# A nanobody against an HMA domain-containing protein

The target is an HMA domain-containing protein from a Bacteroidota bacterium.

Target sequence: MKNKIIIIALLFSGFTSAFTNKSFASVIGGKEKAVIQTSAMCGECQEKIEGAVKILDGIKSVDLNLDNKKLTVVFNPTLISLAQIKTAISAVGYDADEVKANGEAYNNLPKCCKKDGHE

Starting nanobody, numbered sequentially rather than by an antibody scheme: QVQLVESGGALVQPGGSLRLSCAASGFTLRFGIVRWYRQAPGKEREWVAGMIVLNGVTSYEDSVKGRFTISRDDARNTVYLQMNSLKPEDTAVYYCNVNLLGPYWGQGTQVTVSS

Structure prediction before any mutation:
């Protein structure tokens, strides 16, 4: 069973190129790739963030890089949105780009998963 | 002491229903990711369903979609798996787990679907 969706983009000269090139190229074949800045601090953070995202329908792959705290996600945009992915990360206590961690979930993280609060 | 206790397994006929419970003590499920797994005799343990408890987002293995529903009761620190339209291939020991890093697997609860 093939779930490929071909999106025909209408291109206008000039001002639409960046949107069209980024979005439609990423969606070809029923998948989209996004990079999300997270507040991950340690390996336990990685497993919790990746675990939350992996549970979502439509996720094809996740890879959190602890060096720069960026999560690379490949997903089917007809099944799940980037906003829903970010909300899932927030629900387990981590920032996801503009979406801030749920405060209660953050407060319940282990110490190694919290920001260095000396500042 | 941290515990996860599964319950509600029984012998049922094909087409029947059961509700399994996963009750936690010693920690709060609300901020976790709860997963249901099952293991049939001679097979590897397989994922069945999961929930991000705080926001209620759920996901299901394709073979159980539309038949199984995961839900929660925060006051009882418990997550449920409602299993409808049961089939013989659903026969297994069912386990719940919280977060991938947690080593907490109970003894499981046996579900048997047989004529």
């Amino acid at each position: 069973m093939k779930n490929k969706i071909i999106i025909i983009a209408l291109l206008f000269s000039g001002f639409t190129s960046a949107f069209t090139n980024k979005s439609f190229a990423s969606v070809i074949g029923g998948k989209e790739k996004a990079v999300i800045q997270t507040s991950a601090m340690c390996g336990e953070c990685q497993e919790k963030i990746e675990g939350a995202v992996k549970i979502l329908d439509g996720i094809k792959s996740v890879d959190l890089n602890l060096d720069n705290k960026k999560l690379t996600v490949v997903f089917n945009p007809t099944l799940i949105s980037l906003a829903q992915i970010k909300t899932a990360i927030s629900a387990v206590g981590y920032d996801a780009d503009e979406v801030k961690a749920n405060g209660e979930a953050y407060n319940n993280l282990p110490k190694c998963c919290k920001k260095d609060g000396h500042e | 002491q941290v515990q996860l206790v599964e319950s509600g397994g029984a012998l049922v006929q094909p087409g029947g229903s059961l509700r399994l419970s996963c009750a936690a003590s010693g920690f709060t499920l609300r901020f976790g990711i709860v997963r249901w797994y099952r293991q049939a005799p001679g097979k590897e343990r397989e994922w069945v369903a999961g929930m991000i408890v705080l926001n209620g987002v759920t996901s299901y293995e394709d073979s159980v979609k539309g038949r199984f529903t995961i839900s929660r009761d925060d006051a009882r620190n418990t997550v449920y798996l409602q299993m409808n339209s049961l089939k013989p291939e659903d026969t297994a020991v069912y386990y719940c787990n919280v977060n991938l890093l947690g080593p907490y697997w109970g003894q499981g609860t046996q579900v048997t679907v047989s004529s």

All structures and changes in binding described here come from computation, not experiment.

## CDR1 and CDR2 against the target's helices

The first mutant combined I33→L and I52→L in the binder, and predicted affinity decreased sharply relative to the starting design, the initial baseline. I33 in CDR1 had rested on target G51, A52 and V92, and I52 in CDR2 on target A52, I55 and A88. The mutant could not be placed reliably. Leucine has isoleucine's volume but branches farther from the backbone, so this hydrophobic patch may be sensitive to shape.

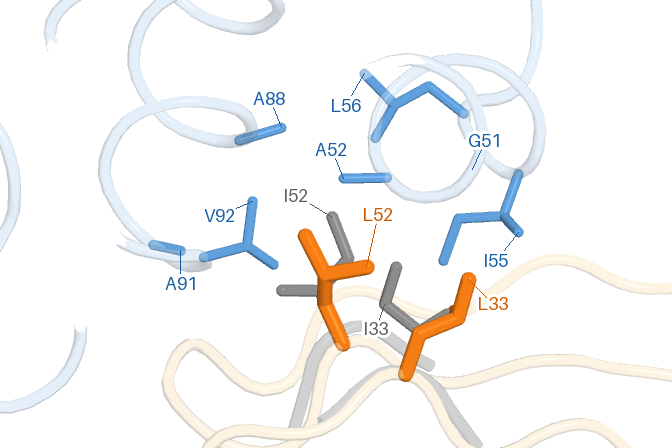
I33→L and I52→L near target G51, A52, I55, A88 and V92, with old side chains gray, new ones orange and target residues blue. Only one of the repeated predictions is pictured each time, with dashes for its possible hydrogen bonds; only those that persist from model to model count as bonds in the text.

Pairing I33→W with S59→L also brought a large decrease in predicted affinity, with no dependable binding mode. Tryptophan may have been too bulky for the space at position 33. Leucine, meanwhile, lacks the hydroxyl of S59, a residue that had hydrogen-bonded to target D57 and the backbone of target I55.

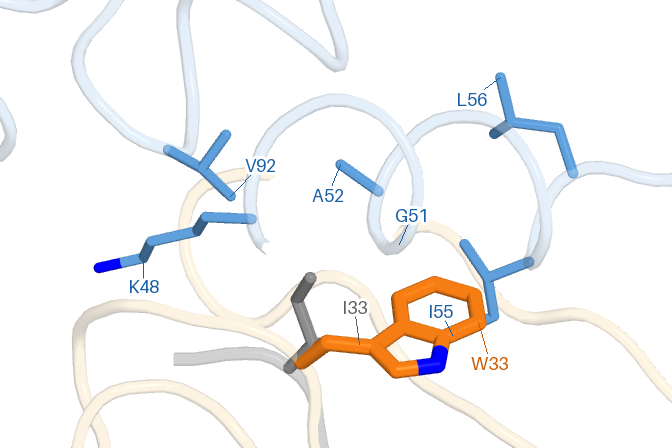
I33→W, laid onto the baseline pose, near target G51, A52 and V92.

With R35→Q and I52→V, predicted affinity decreased. Binder R35 had hydrogen-bonded to the backbone of target G51. Both substitutions shortened a contacting side chain, perhaps leaving it out of reach, but the modelled complex was too uncertain to tell.

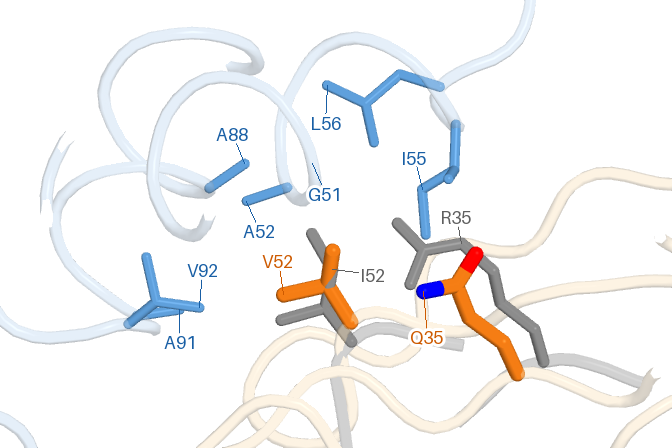
R35→Q and I52→V near target G51, A52, I55 and A88.

Predicted affinity fell steeply for L54→S with T58→N. Binder L54 had lain against target A91 and N102, whereas T58 had no lasting contact. No trustworthy pose emerged. Losing leucine's nonpolar surface is a plausible cause, although it was not tested alone.

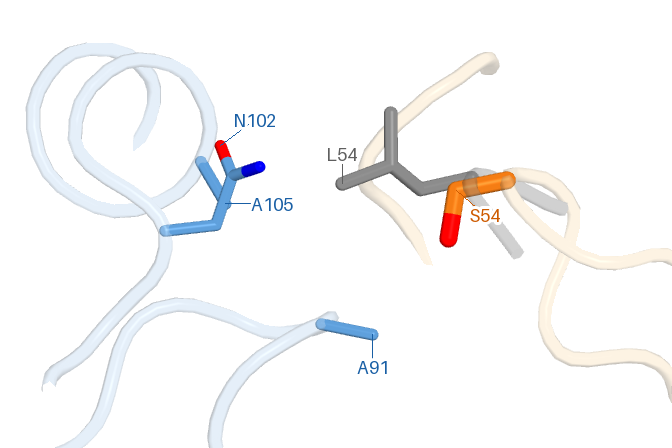
L54→S near target A91 and N102.

## CDR3 and the flanks of the site

The single substitution L101→K in CDR3 increased predicted affinity, and this mutant became the baseline. Leucine had only grazed target E44, while lysine lay against both E44 and E47. A flexible, polar residue may suit this acidic edge better than a hydrophobic one, though no salt bridge was seen.

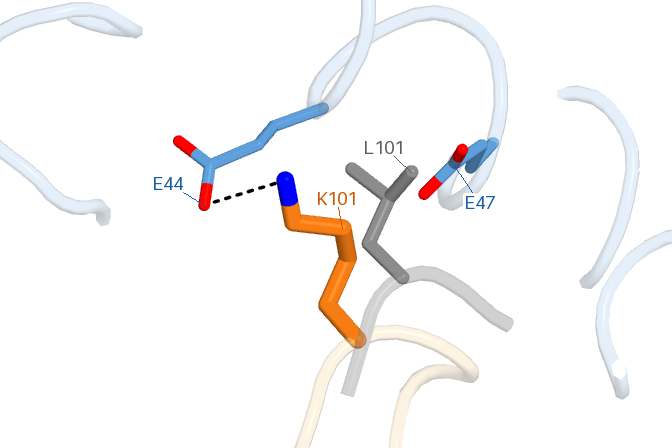
L101→K near target E44 and E47, with the old binder laid onto the new pose.

L54→Y decreased predicted affinity. Tyrosine kept leucine's contacts with target A91 and N102 and added a hydrogen bond to N102, so the contacts do not explain the loss. An extra hydrogen bond need not be a net gain, since both partners must give up water to form it.

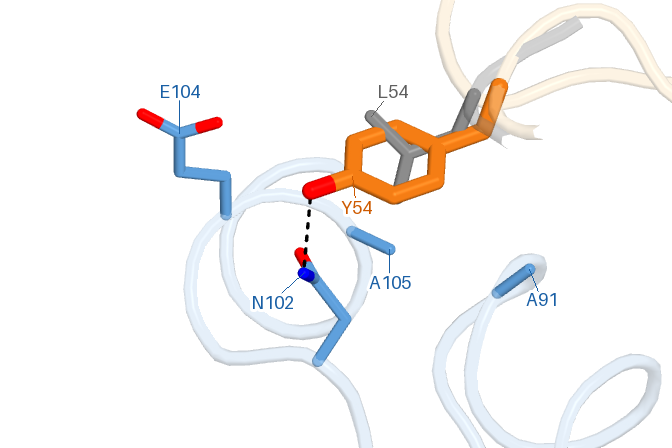
L54→Y near target A91 and N102.

A mutant carrying F31→P and L100→M showed a large drop in predicted affinity and no well-defined pose. Binder F31 had covered target E104, A105 and N108 and made a backbone hydrogen bond to K48, while L100 had no consistent partner. Proline removes both the aromatic ring and the backbone NH, and it restricts the loop, which makes it the likelier culprit.

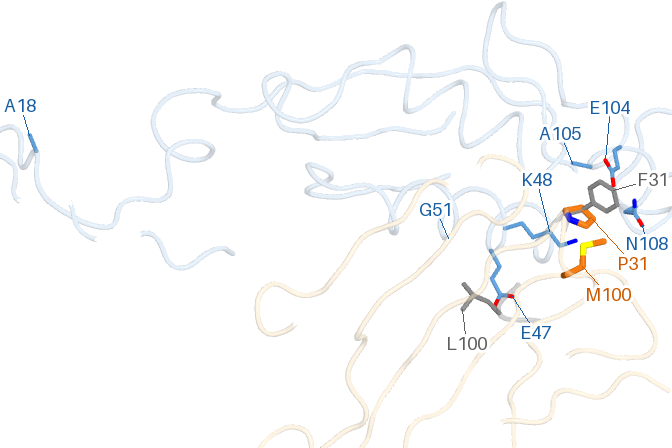
F31→P and L100→M near target E47, K48, E104, A105 and N108.

## Around target K48, A52 and I55

G32→N together with I33→V increased predicted affinity greatly, and both were carried into the new baseline. Glycine had scarcely reached target K48, whereas asparagine, whose amide oxygen suits a lysine partner, hydrogen-bonded to it. At position 33, isoleucine's contacts with target K48, G51, A52, I55 and V92 narrowed to A52 and I55 for valine. The smaller side chain may have let the loop settle better, but the gain belongs to the pair.

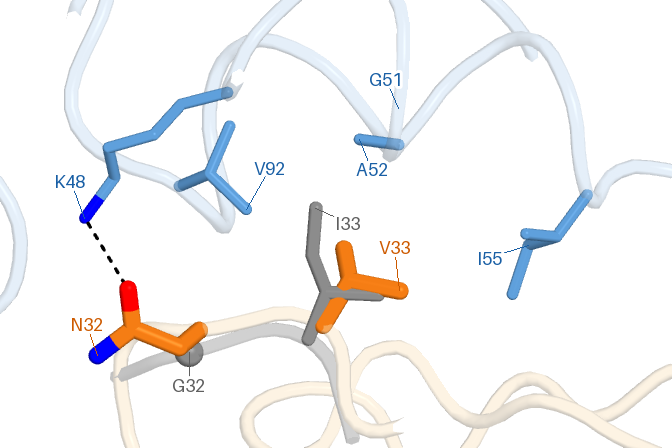
G32→N and I33→V near target K48, G51, A52, I55 and V92.

When V33→M was tried alone, predicted affinity decreased sharply. Methionine retained the contacts with target A52 and I55 and added G51. Touching more of the target was therefore no advantage. Taken with the leucine and tryptophan mutants, this suggests that position 33 favors a compact, β-branched residue.

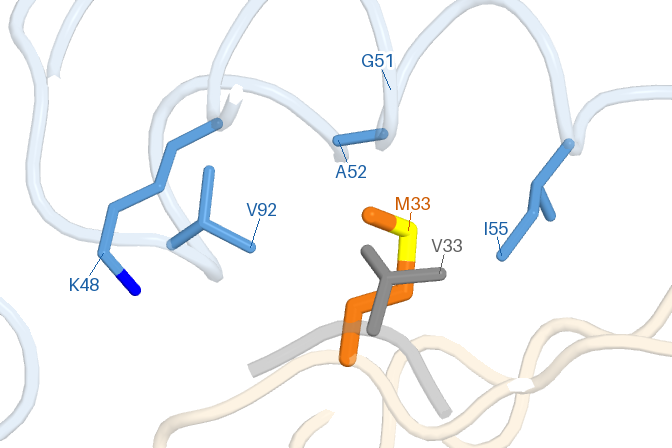
V33→M near target G51, A52 and I55.

G50→T with L100→Y produced a large decrease in predicted affinity. In the baseline, binder G50 just brushed target I55, and L100 did the same to E44 and E47. Both substitutions added bulk and may have caused crowding, but the mutant had no reliable pose in which to check.

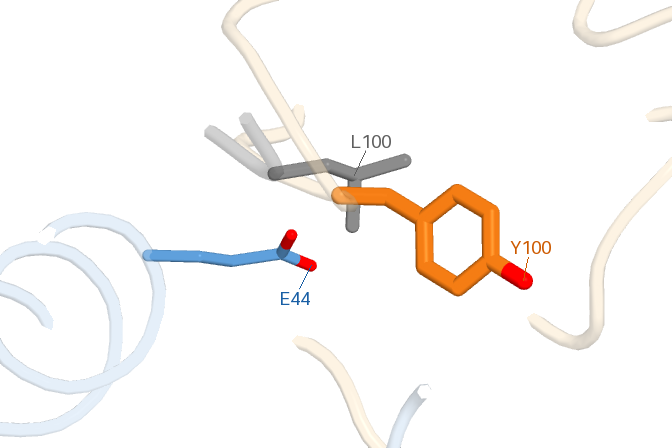
L100→Y, laid onto the baseline pose, near target E44.

Predicted affinity went down when the reversion N32→G was combined with K101→S. The hydrogen bond to target K48 disappeared, and serine made only marginal contact with target E44, where lysine had packed. This is consistent with a useful role for N32, without isolating it.

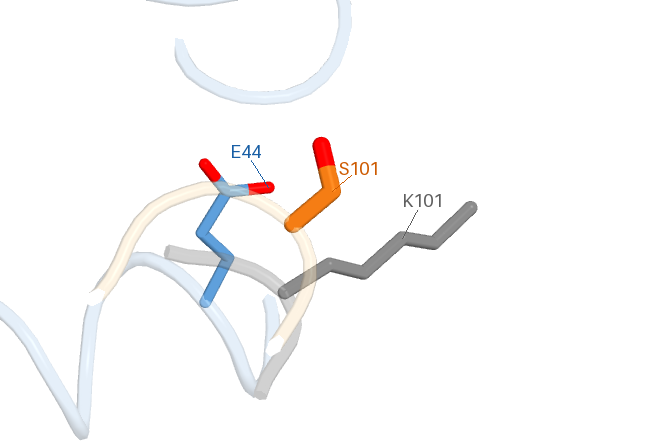
K101→S near target E44.

For F31→R with N32→Y, the decrease in predicted affinity was large, and the binder's placement became uncertain. The mutant gave up both the ring lying on target E104, A105 and N108 and the small amide bonded to K48. Arginine might seem a natural partner for E104, but binder R30 already formed a salt bridge there.

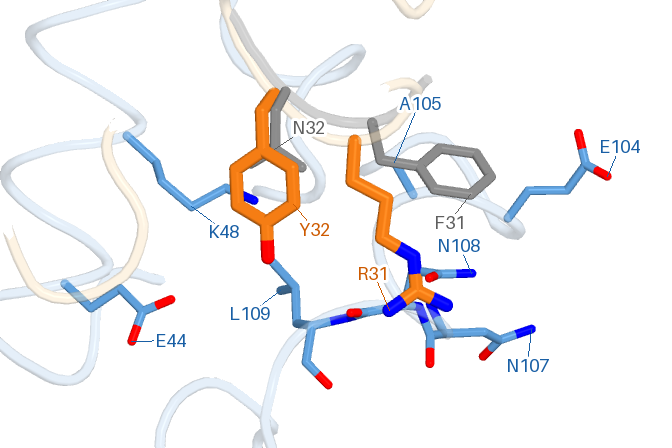
F31→R and N32→Y, laid onto the baseline pose, near target K48, E104, A105 and N108.

## The acidic edge and the N108 patch

K101→G left predicted affinity essentially unchanged, and the baseline kept its lysine. Packing against target E44 was lost, but the backbones of binder G101 and G102 hydrogen-bonded to target E47, and binder R35 regained its bond to the backbone of target G51. These bonds may have compensated. A positive charge at 101 was apparently dispensable, so the earlier gain may have come partly from removing leucine.

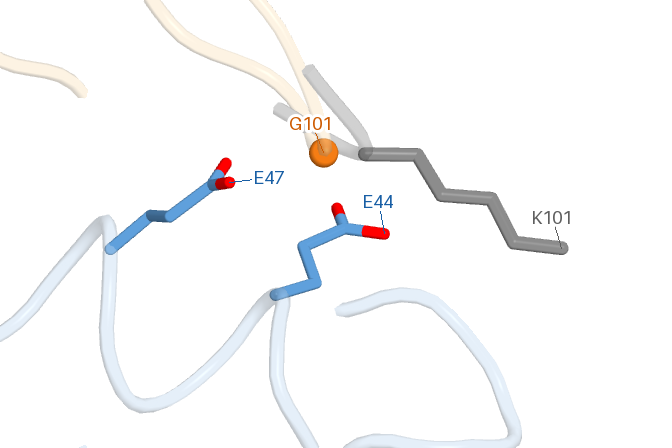
K101→G near target E44 and E47.

The CDR1 substitutions T28→I and L29→V increased predicted affinity, and the baseline took on both. Threonine had been at the limit of contact with target N108, while the larger isoleucine packed against it. Position 29 had no stable target contact before or after. The new packing is the visible explanation, though V29 could have helped by shaping the loop.

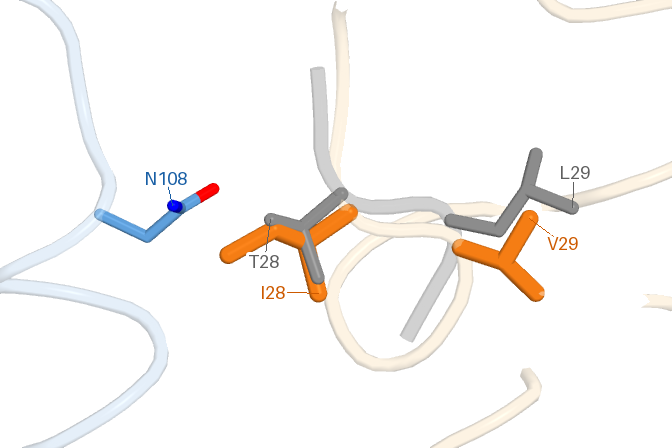
T28→I and L29→V near target N108.

F31→Y made no appreciable difference to predicted affinity and was not kept. Tyrosine preserved the packing on target E104, A105 and N108 and added a hydrogen bond to E104. The shared aromatic ring seems to matter more than the hydroxyl.

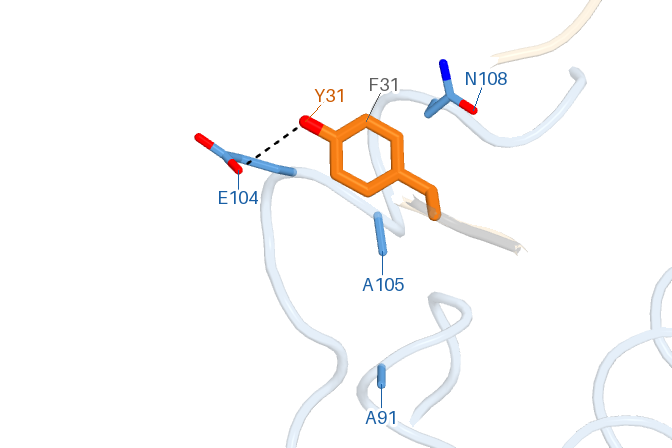
F31→Y near target E104, A105 and N108.

## The neighborhood of target I55 and P110

Combining G50→A with L100→F decreased predicted affinity. Alanine pressed on target I55, which glycine had only skimmed, and phenylalanine traded leucine's faint contacts with E44 and E47 for packing on target P110. Binder K101 also reached P110, and binder N55 met target A91. These added contacts do not account for the decrease, although they may reflect a less favorable seating of the binder.

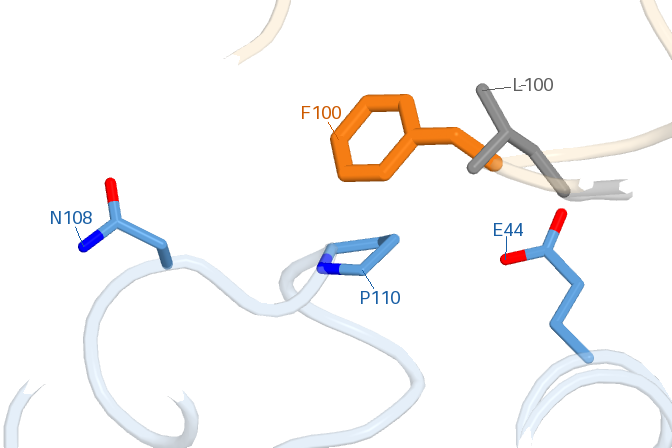
L100→F near target E44, N108 and P110.

R35→T with I52→F lowered predicted affinity greatly and left no convincing pose. In this baseline, binder R35 made only glancing contact with target G51 and I55, whereas I52 still sat against A52, I55 and A88. A rigid ring may fit poorly there, though every substitution at 52 came with a second change.

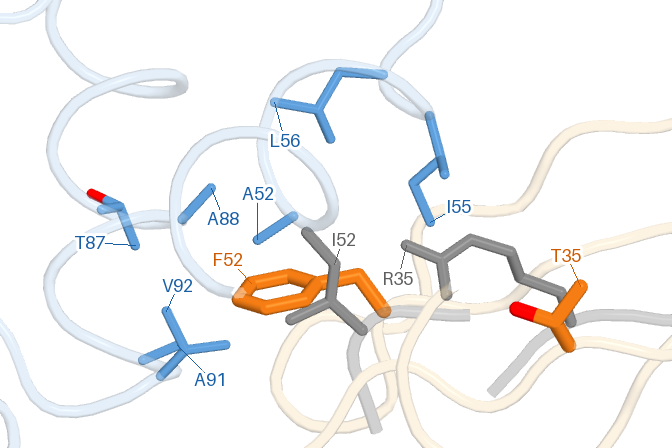
R35→T and I52→F near target A52, I55 and A88.

## The interface as a whole

The best design carried T28→I, L29→V, G32→N, I33→V and L101→K. Its predicted affinity was far higher than that of the starting nanobody, and its interface was modelled with confidence.

Final sequence: QVQLVESGGALVQPGGSLRLSCAASGFIVRFNVVRWYRQAPGKEREWVAGMIVLNGVTSYEDSVKGRFTISRDDARNTVYLQMNSLKPEDTAVYYCNVNLKGPYWGQGTQVTVSS

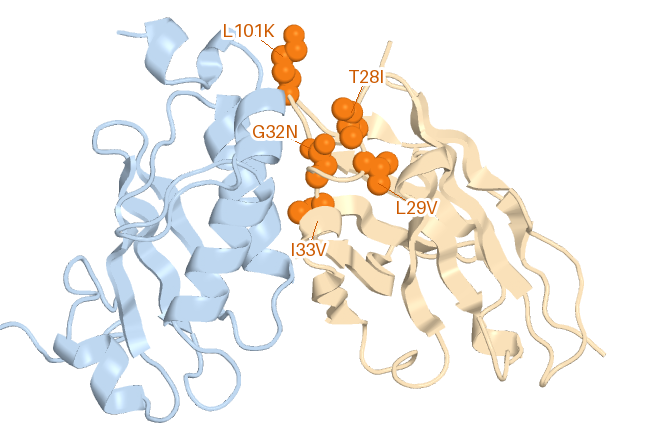
The final complex, with the target pale blue, the binder pale orange and side chains that differ from the start shown as orange spheres.

The predictions favor a binder that meets this target mainly through CDR1 and CDR2. At the center, compact β-branched side chains, V33 and I52, cover target A52, I55 and A88. Beside them, binder L54 suits target A91 and N102, an aromatic ring at 31 lies across target E104, A105 and N108, and binder I28 adds packing on N108.

Polar contacts surround this core: binder R30 pairs with target E104, N32 with K48, and S59 with D57 and the backbone of I55. Near target E44 and E47, lysine or glycine at binder position 101 is preferable to leucine.

The predictions argue against methionine at 33 and tyrosine at 54. Less directly, because the evidence comes from paired substitutions, they discourage other large residues at 33, replacing I52, losing the ring at 31, and adding bulk at 50 or 100. Close fit appears to count for more here than additional contacts.